# Reading a minibinder interface on a VapC family toxin

The surface this binder covers is mostly helical, with small alanines and nonpolar leucines set among polar and charged side chains, and a few loop residues alongside. It belongs to a type II toxin-antitoxin system VapC family toxin from Cyanophyceae. The binder has 66 residues, arranged as two helices joined by an aspartate-rich loop.

Target sequence, which may be one domain of the protein: MIGKDRQALVRVETLYLETSILGYLTARSTPNPIVTANIEVTKEWWRSRRSAFEIYVSRAVLNEVSRGDAEMAALRLDFIRGFRLLGIDRSVEELAARFLLETNLPPKAEIDALHIATATVHRMNYLLTWNCKHIANATIGRKLRQISLDLGYELPIICTPYELLAE

Starting binder: QSRLEQLEEEAEDRLRSARRAFYDALDDDDDDDDDDDEAELLQILEDFIKAVKENKKVQKALKKLQ

Predicted structure:
Amino acid sequence: MIGKDRQALVRVETLYLETSILGYLTARSTPNPIVTANIEVTKEWWRSRRSAFEIYVSRAVLNEVSRGDAEMAALRLDFIRGFRLLGIDRSVEELAARFLLETNLPPKAEIDALHIATATVHRMNYLLTWNCKHIANATIGRKLRQISLDLGYELPIICTPYELLAE
Amino acid sequence: QSRLEQLEEEAEDRLRSARRAFYDALDDDDDDDDDDDEAELLQILEDFIKAVKENKKVQKALKKLQ
Repeated sequence: MIGKDRQALVRVETLYLETSILGYLTARSTPNPIVTANIEVTKEWWRSRRSAFEIYVSRAVLNEVSRGDAEMAALRLDFIRGFRLLGIDRSVEELAARFLLETNLPPKAEIDALHIATATVHRMNYLLTWNCKHIANATIGRKLRQISLDLGYELPIICTPYELLAE
Repeated sequence: QSRLEQLEEEAEDRLRSARRAFYDALDDDDDDDDDDDEAELLQILEDFIKAVKENKKVQKALKKLQ
């Protein structure tokens, strides 16, 4: 008889939180109305929807959020200090290299490829990002999905906060 | 240089050291899968955040003296 373990067995969807989200969570006001809307949607998702997911980051996220102005880095780190870390092992590195080589990602998108590979090898359900140039990009996503399938993985659902506001 | 400048330099040096330790911990993770490596990284992360907060307190105090 399992007793109270029933709640531990409830399946919660897993989500990889990519670095750009933390930039929006800590962003200051701007006169740009499109950026303002994106900031507000990101903060709304964080406030009202994040508890629906088991959220993960990686050392790559920690590295990126720790750069720049120290006070802003501390603010970003403070948002994620309690999340579990996904490991970046050889399988992750090999998949990231394959992504970088076989898509139109430029060499400078090495870290972006690493985020996608980390979420993919660890079989995350979602990858949440604002990086529409190199991560949440439909053309690149199609190639990423095929590469992942060829290697026995399933690419996570790559999306922005707009797509996760509604249940 | 003034005593105030020395205090500011000391706080900035402590912050720089804590930040360096954090970066070093991030780089040093992959060779060994020891179960306590994540706990050490989280402690060094906490130390970095603390150093940022202490530096901010020093800067604020120094502005009050000016």

Every structure here, and every verdict on whether a change helps, hurts or leaves binding alone, comes from computation rather than experiment. Each variant is built on and compared with the baseline, meaning the best design so far.

## R19Y/D30E/E46D

What happens when R19Y in the first helix, D30E in the loop and E46D in the second helix are made together?

The variant scores far below the starting design, which remains the baseline. In that design, binder Arg19 hydrogen-bonds to the backbone of target Ser66 and Gly68 and rests against Ala70. Binder Glu46 forms a salt bridge with target Arg81, while Asp30 has no lasting contact. The variant cannot be placed reliably on the target, and no single change can be blamed.

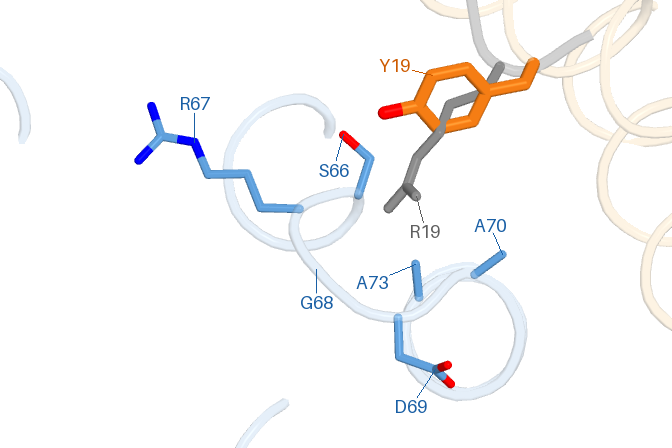
R19Y near target Ser66, Gly68 and Ala70, with the old side chain in gray, the new one in orange and target residues in blue. Only one of the repeated predictions is pictured each time, with dashes for its possible hydrogen bonds; the text counts only contacts that most of the models share.

## Y23Q

How does glutamine compare with tyrosine at position 23 of the first helix?

Predicted affinity is higher, and Y23Q joins the baseline. The tyrosine hydrogen-bonds to the backbone of target Ser66, whereas the glutamine bonds to target Asn63. Two side-chain amides can each donate and accept hydrogen bonds, which may make them a better match. The gain comes even though binder Leu26 loses its contact with target Arg59.

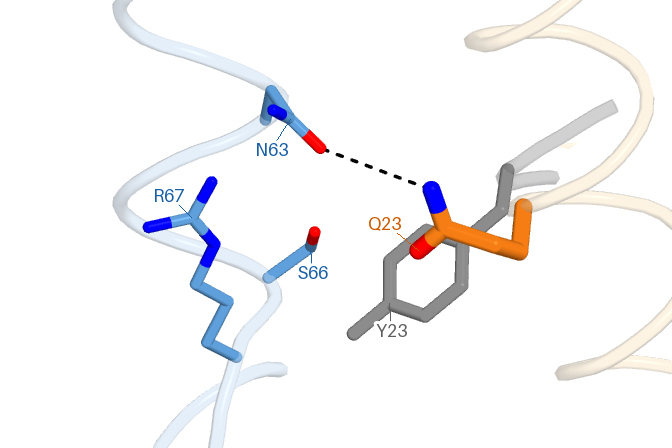
Y23Q with target Asn63, Ser66 and Arg67.

## F22Y

What does F22Y, which adds a hydroxyl to a ring in the first helix, do?

It is expected to reduce affinity, so Phe22 stays. Both rings lie against target Ser66 and Leu77, and the variant even gains a salt bridge between binder Asp29 and target Arg59. The contacts alone do not explain the loss. One possibility is that a polar hydroxyl is costly to bury beside a leucine.

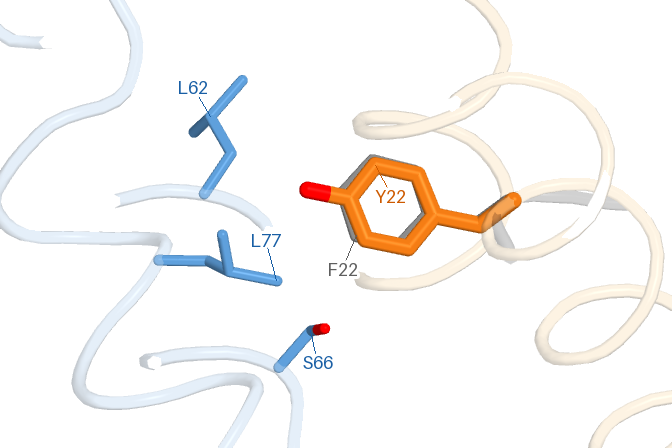
F22Y with target Leu62, Ser66 and Leu77.

## L45R

How does the binder fare with arginine replacing leucine at position 45 of the second helix?

It scores about level with the baseline, and the change is not kept. Leu45 only grazes target Leu62, Leu77 and Arg81. The longer arginine settles against Leu77 and Arg81 and hydrogen-bonds to the Arg81 backbone. Meanwhile, the backbone of binder Ala25 loses its hydrogen bond to target Arg59, so gain and loss may cancel.

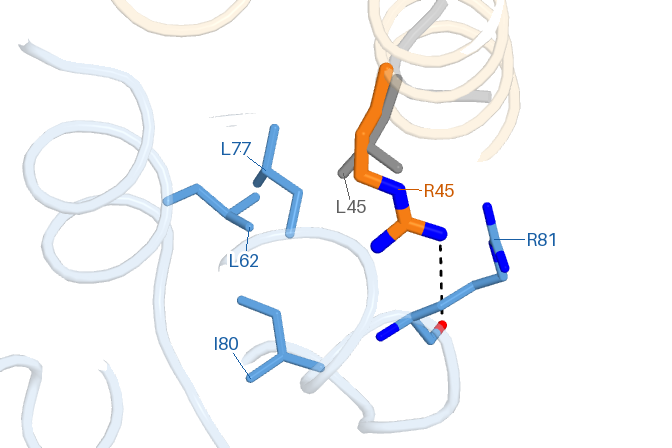
L45R with target Leu62, Leu77, Ile80 and Arg81.

## F22Q

What follows from exchanging the binder's Phe22 for glutamine?

The binder is much less likely to bind, by the model, and the baseline is unchanged. Phenylalanine covers target Ser66 and Leu77, but with glutamine no dependable binding arrangement emerges. Taken with F22Y, this suggests that the site prefers a nonpolar ring: adding polarity hurts, and removing the ring as well hurts more.

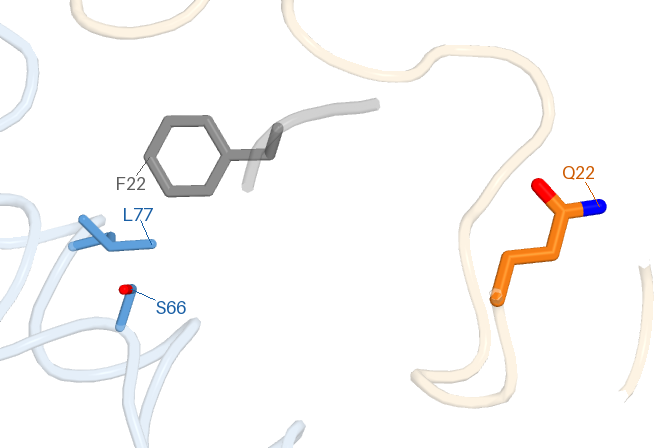
F22Q laid onto the earlier design's pose, with target Ser66 and Leu77.

## E38K

What is the effect of reversing the charge near the start of the second helix with E38K?

Predicted affinity barely moves, and Glu38 stays. The glutamate leans on target Leu85, while the lysine hydrogen-bonds to that residue's backbone. Neither forms a salt bridge with the target, which may be why the sign of the charge matters little.

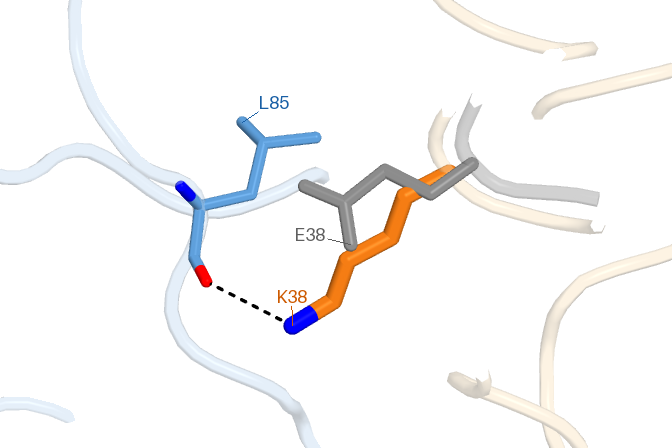
E38K with target Leu85.

## L41Q/E46M/K53V

How do three changes along the second helix, L41Q/E46M/K53V, perform together?

They are expected to reduce affinity sharply, and none is carried forward. In the baseline, binder Leu41 brushes target Arg59, Leu62 and Leu85. Binder Glu46 pairs with target Arg81, while Lys53 brings a like charge close to it. Valine removes that possible repulsion, but methionine cannot make the salt bridge and glutamine makes a nonpolar spot polar. The model finds no convincing placement, and the three effects cannot be separated.

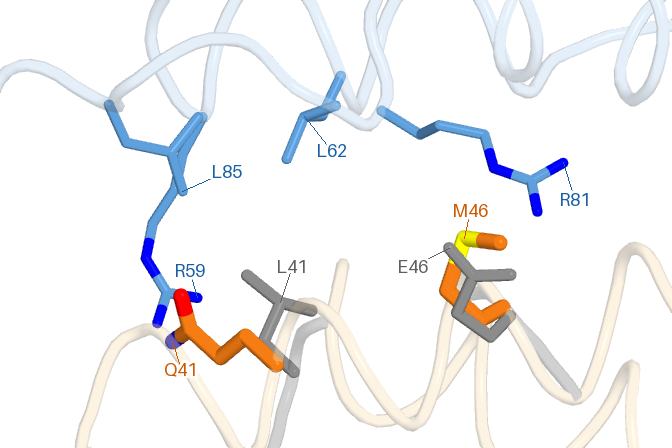
L41Q and E46M laid onto the earlier design's pose, with target Arg59, Leu62, Arg81 and Leu85.

## R19Q

What happens when the binder's Arg19 becomes glutamine?

Predicted affinity is far lower, so arginine stays. Yet glutamine keeps the hydrogen bonds to the backbone of target Ser66 and Gly68, and the contact with Ala70. Binder Leu15 also meets Ala70, Gln23 bonds to the Ser66 backbone, and Leu26 regains target Arg59. These contacts do not account for the drop. Arginine's positive charge may matter, since charged donors generally bond more strongly to backbone carbonyls.

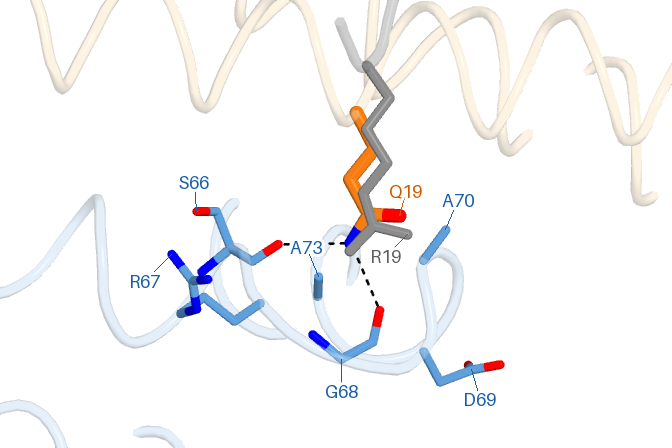
R19Q with the target stretch from Ser66 to Ala70, and Ala73.

## R19T

How does the shorter threonine do at the same position, in R19T?

This variant scores below the baseline and is set aside. Threonine makes no persistent target contact, giving up arginine's hold on Ser66, Gly68 and Ala70. Elsewhere, binder Leu42 gains contact with target Leu85, and binder Phe48 with Ala70 and Ala74. Both neutral replacements point to a need for arginine's charged tip, though it is unclear why threonine costs less than glutamine.

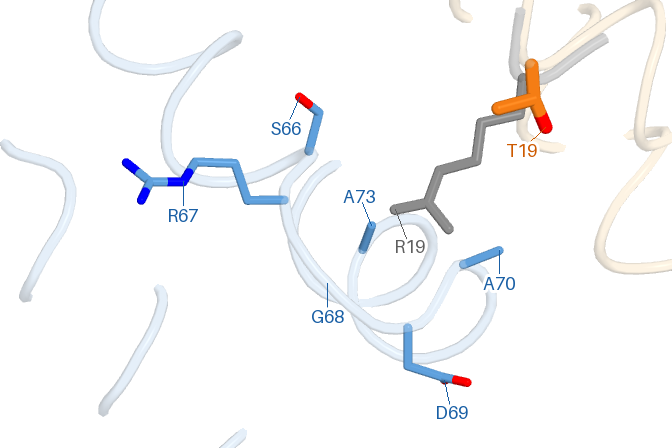
R19T with the target stretch from Ser66 to Ala70, and Ala73.

## L26Y

What does L26Y, late in the first helix, do to the design?

By the model, it makes binding far less likely, and Leu26 is retained. The leucine nestles against target Leu62 and Asn63, whereas the tyrosine variant has no reliable position on the target. A larger, rigid ring with a polar tip may not fit that space.

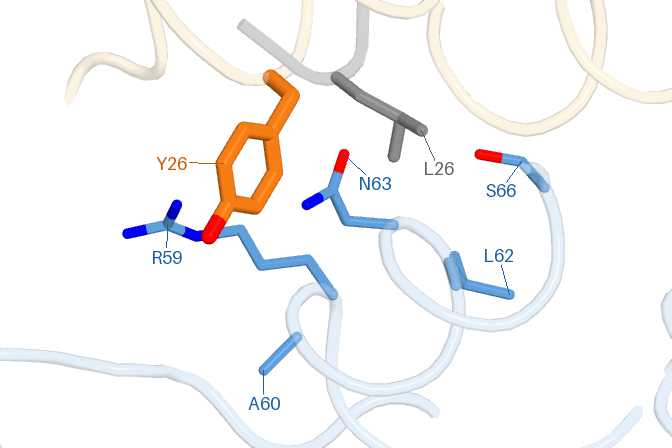
L26Y with target Arg59, Ala60, Leu62, Asn63 and Ser66.

## D33E/E38Q/E46D

What results from combining D33E in the loop with E38Q and E46D in the second helix?

The combination is expected to enhance affinity, and all three changes enter the baseline alongside Y23Q. Binder Asp33 has no regular partner, but glutamate, one carbon longer, lies against target Arg59 and forms a salt bridge with it. Gln38 keeps the contact with target Leu85 and adds a hydrogen bond to its backbone. Asp46 preserves the salt bridge to target Arg81. The new bonds are plausible contributors, but none of these changes is tested alone.

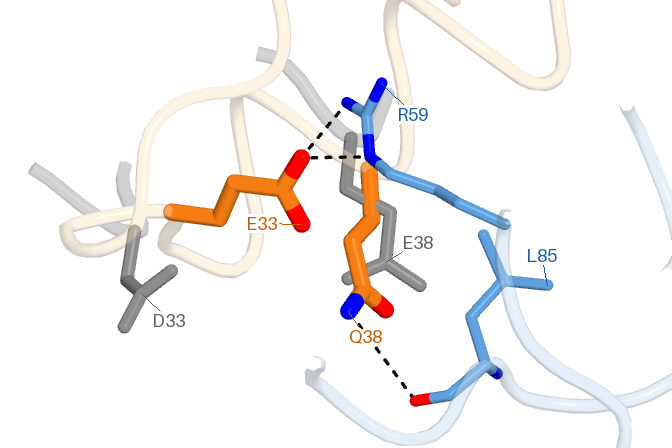
E38Q and D33E with target Arg59 and Leu85.

## L15Q

How does the design respond to L15Q in the first helix?

Its predicted affinity is essentially unchanged, and Leu15 stays. Leucine and glutamine both just skim target Ala70, so the position seems too peripheral for this shift in polarity to count.

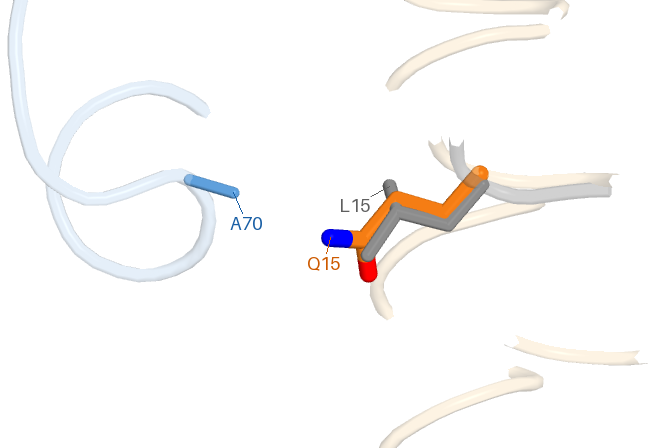
L15Q with target Ala70.

## L45R on the current baseline

What does L45R do in a binder that now carries D33E/E38Q/E46D?

Here it scores above the baseline and is adopted. Like leucine, arginine lies against target Leu77 and Arg81, presumably using its hydrocarbon stem, although it also brings a positive charge near Arg81. Binder Leu42 gains contact with target Leu85, and binder Phe48 with Ala70 and Ala73, hinting at a closer fit of the second helix. Because the same change is neutral on the earlier baseline, its benefit appears to depend on the surrounding sequence.

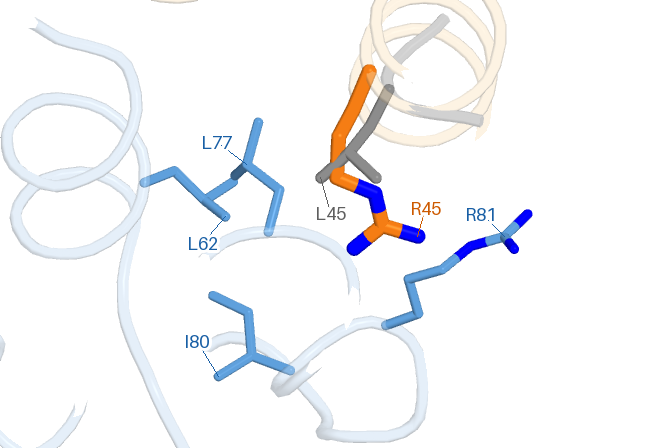
L45R with target Leu62, Leu77, Ile80 and Arg81.

## R19H/F22Q/D31H

How does the binder fare with R19H and F22Q in the first helix plus D31H in the loop?

Predicted affinity falls steeply, leaving the baseline as it is. The changes replace binder Arg19, which holds target Ser66, Gly68 and Ala70, and Phe22, which covers Ser66 and Leu77. They also remove the negative charge of binder Asp31 near target Glu93. No trustworthy complex is modelled. F22Q is very damaging alone on an earlier baseline and could suffice here, so little is learned about either histidine.

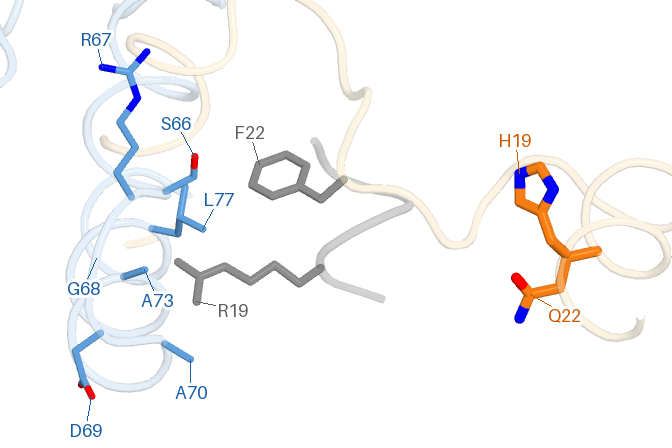
R19H and F22Q laid onto the earlier design's pose, with target Ser66, Gly68, Ala70 and Leu77.

## L15Q/D30A/L65A

What is the effect of L15Q/D30A/L65A, with one change in each helix and one in the loop?

The variant is about as likely to bind as the baseline, by the model, and is not adopted. Binder position 15 still only skims target Ala70, and positions 30 and 65 have no sustained target contact before or after. All three seem to lie outside the core of the interface.

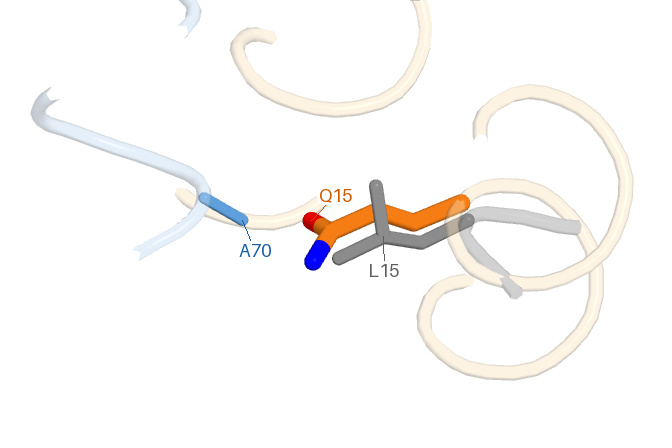
L15Q with target Ala70.

## D29N

What happens when D29N removes a negative charge from the loop?

It scores much the same as the baseline, so Asp29 stays. The aspartate makes only glancing contact with target Arg59, while asparagine rests against it more fully. With no salt bridge at this position in the baseline, there may be little to lose by neutralizing it.

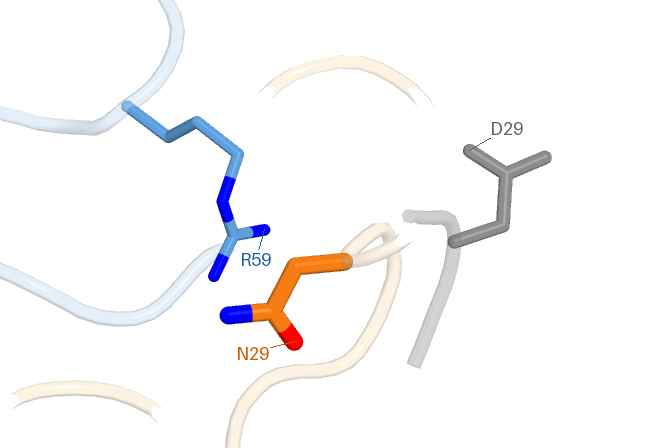
D29N with target Arg59.

## What this target wants from a binder

The best design carries Y23Q/D33E/E38Q/L45R/E46D. It scores far above the starting binder, and its interface is predicted with confidence.

Final binder: QSRLEQLEEEAEDRLRSARRAFQDALDDDDDDEDDDDQAELLQIRDDFIKAVKENKKVQKALKKLQ

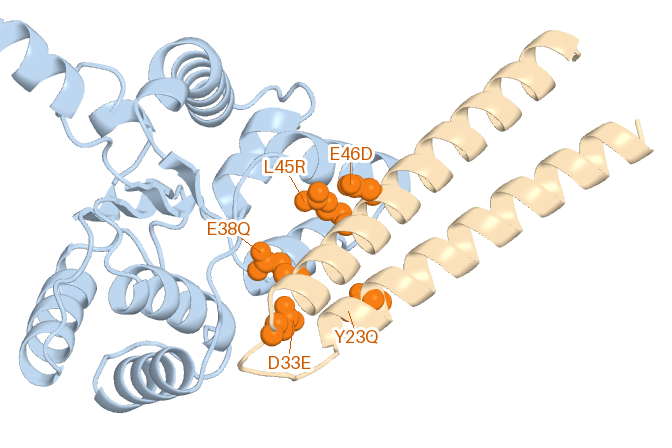
The final complex, with the target in pale blue, the binder in pale orange and the side chains that differ from the start as orange spheres.

On the binder's first helix, the predictions favor arginine at 19 for the backbone of target Ser66 and Gly68, and phenylalanine at 22 over Ser66 and Leu77. They also favor glutamine at 23 to bond with Asn63, and leucine at 26 against Leu62 and Asn63.

On the second helix, the favored design lays nonpolar Phe48, Ile49 and Val52 over target Ala70, Ala73, Ala74 and Leu77, with Leu41 on Leu62 and Leu42 on Leu85. These roles rest on modelled contacts rather than individual tests. Binder Asp46 pairs with target Arg81, and Lys53 with Asp78. Arg45 is favored once D33E/E38Q/E46D is present. That trio earns credit only as a group, and the Glu33 salt bridge is not among the final design's contacts.

Binder positions 15, 29, 30 and 65 appear tolerant of the changes tried, and position 38 accepts either charge. The predictions argue against replacing Arg19 with a neutral side chain, adding polarity at 22 or putting a bulky ring at 26.